A tryptophan on a loop is the most distinctive residue of this site, flanked by helices rich in lysine and arginine. The target is a DUF6922 domain-containing protein from Marivirga, possibly just one domain of it, and the binder is a nanobody. All structures and changes in binding described here come from a model's predictions, not from observation.

Target sequence: MKSLLSKLSKHLFWDVEVEKINPDTHASFIIERVLKKGTLQDFNVLNQIFSSEQTISIVKNLKHLDPKTANFAHIYFDIPKNEMKCYTKNQSQVKHWIY

Starting nanobody: QVQLVESGGGLVQAGGSLRLSCAASGYTSSIAATGWYRQAPGKERELVAGIRRGTNSPYYADSVKGRFTISRDNAKNTVYLQMNSLKPEDTAVYYCAATVGEFSDDDYWGQGTQVTVSS

Predicted starting complex, target first:
Amino acid sequence: MKSLLSKLSKHLFWDVEVEKINPDTHASFIIERVLKKGTLQDFNVLNQIFSSEQTISIVKNLKHLDPKTANFAHIYFDIPKNEMKCYTKNQSQVKHWIY
Amino acid sequence: QVQLVESGGGLVQAGGSLRLSCAASGYTSSIAATGWYRQAPGKERELVAGIRRGTNSPYYADSVKGRFTISRDNAKNTVYLQMNSLKPEDTAVYYCAATVGEFSDDDYWGQGTQVTVSS
């Protein structure tokens, strides 16, 4: 598990002590970081660290994703938009697209 | 909340040096780490250097190792990026960003400062 974490891009975890990362307790942090800032190779590694079921469950519960990242997650994980909190909780998120 | 203000950008010739400053204000005790990102025209924003609270083991991107140095002055709530031996490919808008709390994806960003390196 920790050896697989070392295959992820080093820039993803620059702001934490990598030795303190526990895949069991920090799964949401790892998955969200790879979704937002990871490469496709990082996704291949992510799929080896976590089961598809675990990853999908976490992705469904992410409250805030930018539109590009949210659409990628919807397509890549084949999750209906009405089952993703970033789409259902964010009916007012039209505002943050004004950037 | 946390506010970040960058300064120190400008025009410099290749081989020259600049020192960027990232001054933090507000609830600065919550900052776990501060990093410098850069974005060149038409490219994605990339992490250049970062420093965590409580450690002197900074992160550097391979493209800047040995040329750039990140440091922190806790009394001034300021993080510096010393950029030496600048190259035209270092031309970009440089942003500082701070992460709040451990293992959190909440971060705050400054407005950016332009660095232009002419040949």
């Amino acid at each position: 598990m920790k050896s697989l974490l070392s295959k992820l891009s080093k820039h993803l975890f620059w702001d934490v002590e990598v030795e303190k990362i526990n895949p069991d307790t920090h799964a949401s942090f790892i998955i969200e970081r790879v979704l937002k800032k990871g490469t496709l190779q990082d996704f291949n590694v992510l799929n080896q660290i976590f089961s598809s079921e675990q990853t999908i469950s976490i992705v469904k519960n992410l409250k805030h994703l930018d539109p590009k990242t949210a659409n990628f997650a919807h397509i890549y994980f084949d999750i209906p938009k009405n089952e993703m909190k970033c789409y259902t909780k964010n009916q007012s998120q039209v505002k943050h697209w004004i950037y | 909340q946390v506010q970040l203000v960058e300064s120190g950008g400008g025009l410099v010739q290749a081989g020259g040096s600049l020192r960027l400053s990232c001054a933090a204000s507000g609830y600065t005790s919550s900052i776990a780490a501060t990093g410098w990102y850069r974005q060149a025209p038409g490219k994605e924003r990339e992490l250049v250097a970062g420093i965590r609270r409580g450690t002197n083991s900074p992160y550097y991107a391979d493209s800047v190792k040995g040329r750039f140095t990140i440091s922190r002055d806790n009394a001034k709530n300021t993080v510096y990026l010393q950029m030496n031996s600048l190259k035209p490919e270092d031309t970009a808008v440089y942003y500082c960003a701070a992460t709040v709390g451990e293992f959190s994806d909440d971060d705050y960003w400054g407005q950016g400062t332009q660095v232009t390196v002419s040949s």

Residues are numbered sequentially along each chain, with no antibody scheme. At the start, the binder's A33, Y37, L47 and Y59 surround the target's W14, while CDR3 reaches across to the target's F29, E32 and R33. Each step mutates the incumbent, the best design so far.

What does T99P+D105Q do in CDR3? The binder's T99 hydrogen-bonds to target D15, and its D105 forms salt bridges with target R33 and K36 but sits close to the like-charged E32. The pair is favored by the calculation and becomes the incumbent. P99 still rests against D15, while Q105 lies on F29 and E32 and hydrogen-bonds to R33 and the F29 backbone. Relief of charge repulsion may outweigh the losses, which include bonds from binder Y37, S104 and D107, but the proline could also contribute.

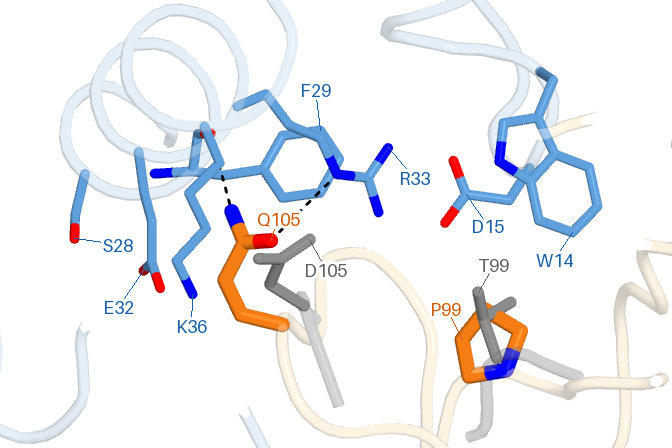
T99P+D105Q near target D15, F29, E32 and R33, with old side chains gray, new ones orange and target residues blue. Only one of the repeated predictions is pictured each time, with dashes for its possible hydrogen bonds; a bond that most other predictions lack is treated as absent in the text.

How does G50R+Y59E fare in CDR2? The binder's G50 grazes target W14, and its Y59 lies against H11 and W14. Predicted affinity is far lower, and the model finds no reliable pose. Arginine may crowd the tryptophan, and glutamate removes an aromatic surface beside it.

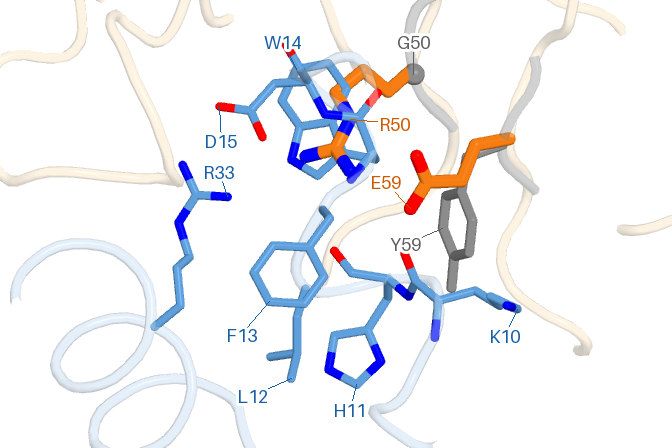
G50R+Y59E, overlaid on the earlier pose, near target H11 and W14.

What about G50K+D106L? Binder G50 has only its faint contact with target W14, and D106 has no lasting partner on the target. The calculation strongly disfavors the pair and cannot place the binder with confidence. A long side chain at position 50 is again a suspect, though leucine might also disturb CDR3.

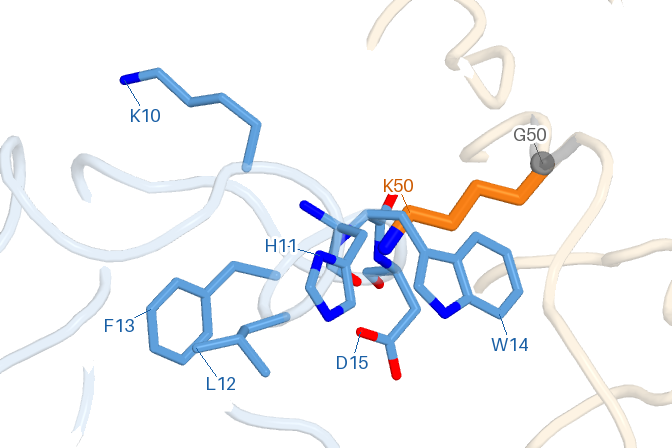
G50K, overlaid on the earlier pose, near target H11, W14 and D15.

What happens with two aromatics, G35Y+Q105W? In CDR1, binder G35 just brushes target W14, while Q105 hydrogen-bonds to target F29 and R33. Predicted affinity is much lower, with no dependable binding geometry. Either ring could be too large for the space it inherits.

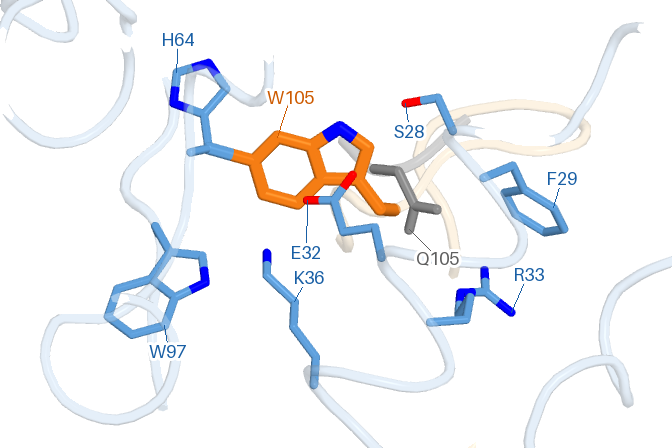
Q105W near target F29, E32, R33 and K36.

What does A33I do on its own? The binder's A33, in CDR1, sits against target W14 and D15. This mutation is heavily disfavored by the calculation, and the pose becomes uncertain. The likely reading is that a methyl group fits here and a larger, branched side chain does not.

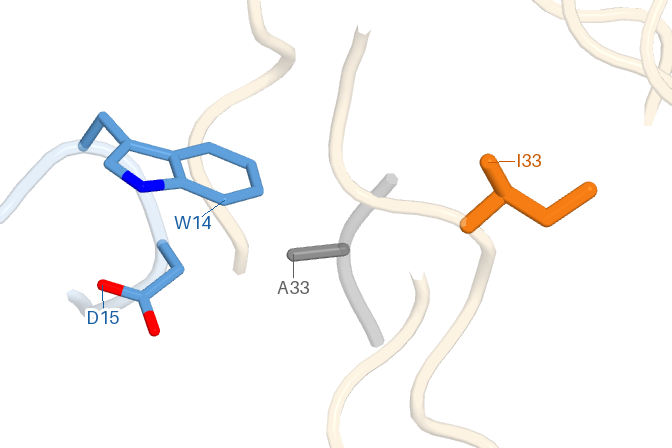
A33I, overlaid on the earlier pose, beside target W14 and D15.

Where does F103S+Q105D lead? Binder F103 covers target V16, K20, I21, H26 and F29, and Q105 bonds to F29 and R33. The result is a far lower predicted affinity and no trustworthy pose. Serine gives up a broad nonpolar contact and aspartate restores the negative charge near target E32, so both may hurt.

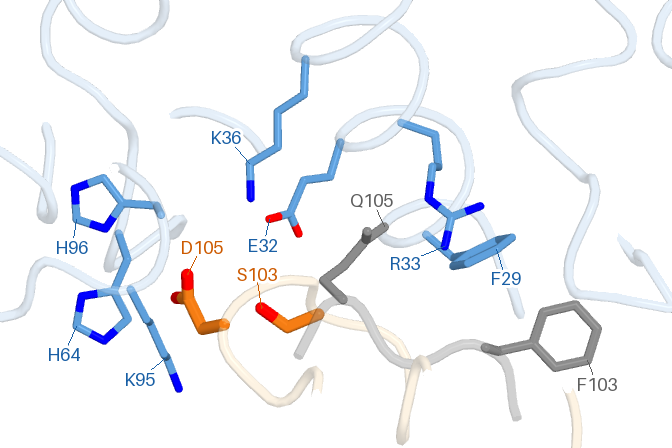
F103S+Q105D, overlaid on the earlier pose, near target F29, E32 and R33.

How does the model treat G101R+F103Y? Binder G101 makes no steady contact, while F103 spans the target patch around V16 and F29. Predicted affinity is higher, and both mutations join the incumbent. Y103 keeps V16, H26 and F29 but lets go of K20 and I21, and R101 finds no steady partner. Binder S104 regains a backbone hydrogen bond to target R33, while binder E102 loses a salt bridge with K20. The loop may be better seated, but these contacts do not show which mutation helps.

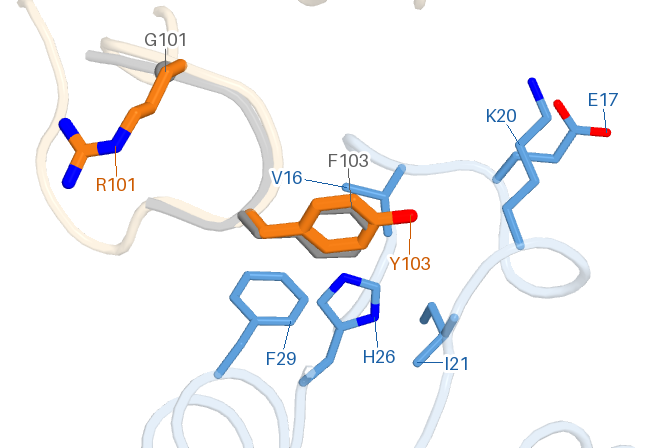
G101R+F103Y near target V16, H26 and F29.

What follows from G35S+Y59R? Binder G35 is at the edge of target W14, and Y59 now touches K10, H11 and W14. The calculation disfavors this step by a wide margin and settles on no clear pose. Arginine may be repelled by K10, or even serine may be too large at position 35.

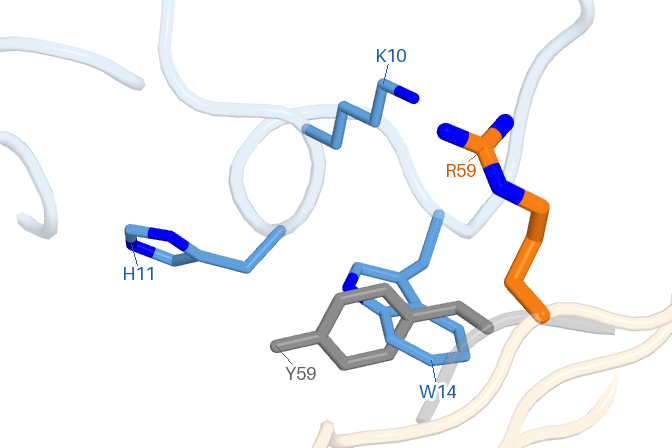
Y59R near target K10, H11 and W14.

What changes with Q105T? The binder's glutamine rests on target F29 and E32, hydrogen-bonding to R33 and the F29 backbone. Predicted affinity is essentially unchanged, so the incumbent stays. T105 keeps the contact with F29 and E32 but hydrogen-bonds to E32 instead. This mixed-charge patch seems to accept more than one arrangement of neutral polar groups.

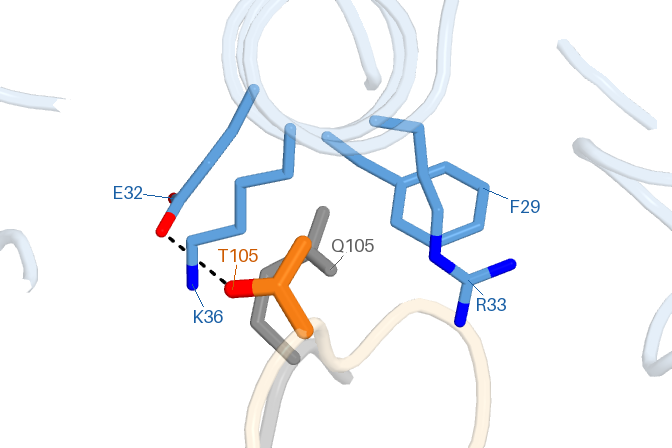
Q105T near target F29, E32 and R33.

What is the effect of G50N+A97S? Binder G50 and A97 each make only glancing contact with target W14. Together the mutations are strongly disfavored by the calculation, leaving the binder's placement in doubt. Both add polar bulk beside the tryptophan, where there may be little room for it.

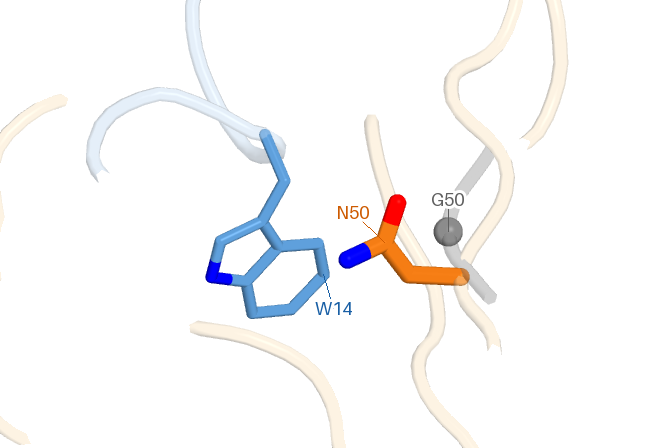
G50N beside target W14.

How do two acids, T34E+G50D, fare? Binder T34, like G50, scarcely reaches target W14. Predicted affinity is far lower, and no convincing pose emerges. Burying charge near the tryptophan, with the acidic target D15 next door, is plausibly costly.

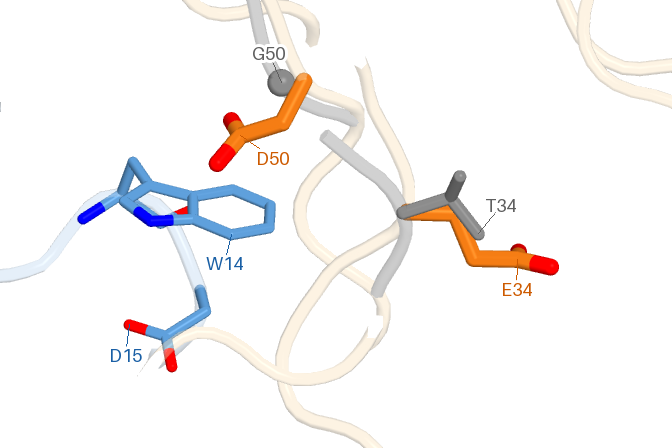
T34E+G50D, overlaid on the earlier pose, near target W14 and D15.

What does shortening an amide with Q105N do? Binder Q105 still lies on target F29 and E32 and bonds to R33 and the F29 backbone. The calculation favors the mutation, and it is carried forward. N105 keeps all these interactions and also nestles against R33. The shorter, less flexible side chain probably makes the same bonds with a closer fit.

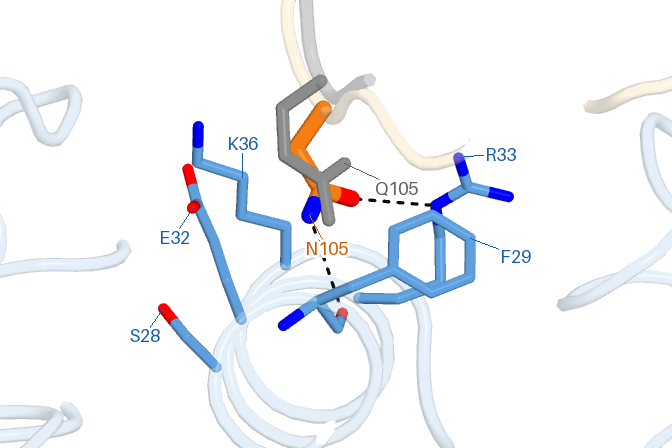
Q105N near target F29, E32 and R33.

What comes of Y103H? The binder's tyrosine rests against target V16, H26 and F29. Predicted affinity is lower, and Y103 stays. Histidine touches the same residues, so the contacts alone do not explain the loss. Its smaller, more polar ring may cover this largely nonpolar patch less well.

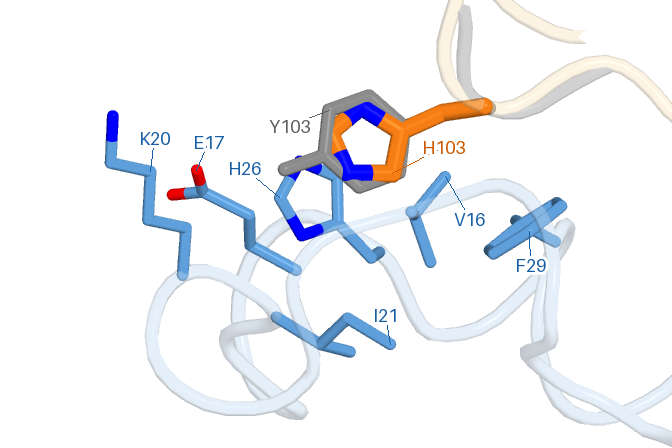
Y103H near target V16, H26 and F29.

What does G50D do alone? The binder's glycine, with no side chain, lightly touches target W14. It is a change the calculation strongly disfavors. The nanobody adopts a different pose, in which D50 meets Y99 at the target's C-terminus. One aspartate here is thus enough to upset the modelled binding mode, probably because it cannot be accommodated beside W14.

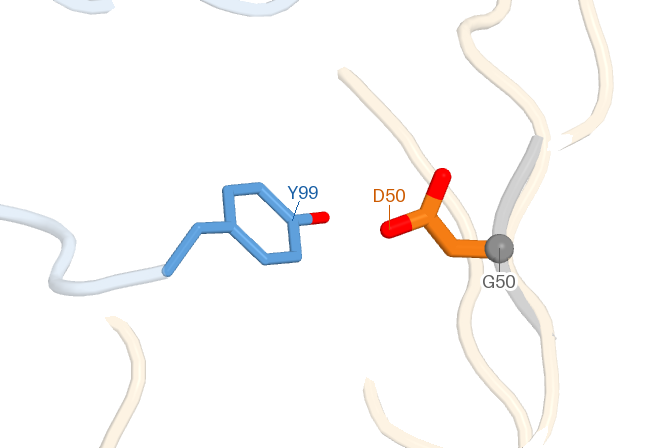
G50D beside target Y99, with the old binder overlaid on the new pose.

How does G50R+Y103V compare? Binder G50 borders target W14, and Y103 covers V16, H26 and F29. Predicted affinity is much lower, and the model offers no credible placement. The step may damage both parts of the interface, adding bulk by the tryptophan while removing the ring from CDR3.

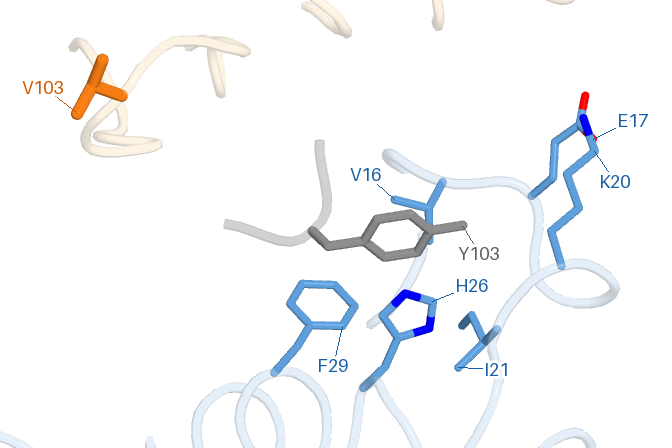
Y103V, overlaid on the earlier pose, near target V16, H26 and F29.

What happens with R52G+S104F? In CDR2, binder R52 lies along target D15 and V16 and hydrogen-bonds to the backbone of W14 and V16. S104 bonds through its own backbone to target R33. The pair is sharply disfavored by the calculation, with no well-defined pose. Losing the arginine's grip on the target loop is a plausible cause, although the phenylalanine's share is unknown.

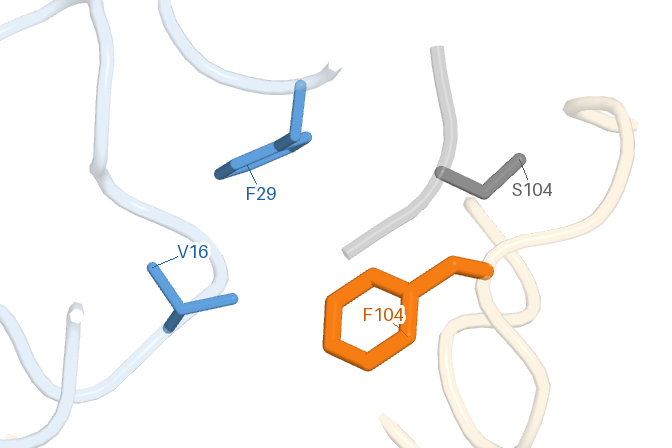
S104F, overlaid on the earlier pose, near target V16 and F29.

What does E102Y+N105T bring? Binder E102 skims target V16, while N105 contacts F29, E32 and R33 and bonds to R33 and the F29 backbone. Predicted affinity is lower than the incumbent's. Y102 settles against V16 and hydrogen-bonds to the backbone of target E17, while T105 trades the asparagine's bonds for one to E32. Since threonine only matched glutamine earlier, and asparagine beat glutamine, position 105 may account for the loss.

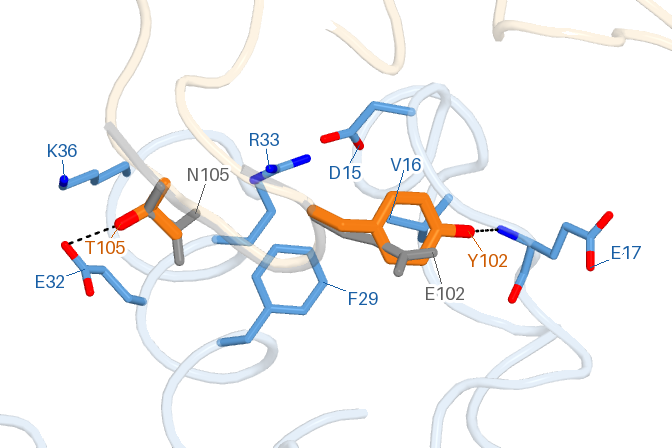
E102Y+N105T near target V16, E17, F29, E32 and R33.

And how does G50A+S104Y fare? Binder G50 is in marginal contact with target W14, and S104 makes its backbone bond to R33. The calculation disfavors the pair, so neither mutation is kept. A50 now presses against W14, and Y104 preserves the backbone bond. Binder Y37 and R52 gain contacts with W14, and Y103 with I21, but Y59 leaves W14, R52 loses its bond to V16, and N105 fits less closely against R33. Even a methyl group may shift the tryptophan's seating, though the tyrosine could equally be responsible.

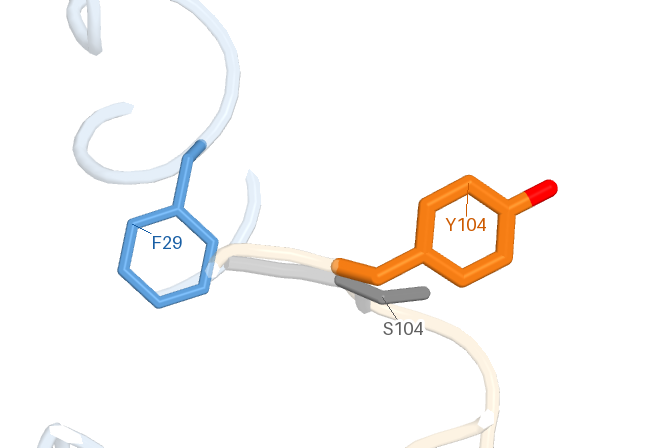
S104Y near target F29.

The best design overall carries T99P+G101R+F103Y+D105N relative to the start. Its predicted affinity is far higher, and its interface is modelled with moderate confidence.

Final nanobody: QVQLVESGGGLVQAGGSLRLSCAASGYTSSIAATGWYRQAPGKERELVAGIRRGTNSPYYADSVKGRFTISRDNAKNTVYLQMNSLKPEDTAVYYCAAPVREYSNDDYWGQGTQVTVSS

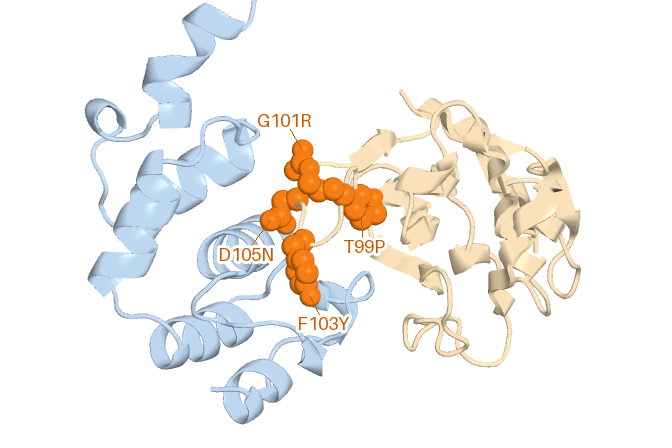
The final complex, with the target pale blue, the binder pale orange and side chains that differ from the start as orange spheres.

Against this target, the predictions favor a binder that leaves room for W14. That means small residues nearby, with alanine at binder position 33 and glycine at 50, and probably at 35, though that position is only changed in pairs. Binder L47, Y59 and P99 line the tryptophan, and R52 holds the backbone of its loop. Farther out, the binder's Y37 hydrogen-bonds to target K37, and its E44 forms a salt bridge with K68.

In CDR3, the predictions favor a large aromatic ring at position 103 over target V16, H26 and F29, with tyrosine ahead of histidine. Position 104 contributes through its backbone. Position 105 is best served by a compact, neutral polar side chain, asparagine above the others tried, which can bond to target F29 and R33 without repelling E32. The changes to avoid are added bulk or charge around W14, loss of the ring at 103 and, probably, an acid at 105.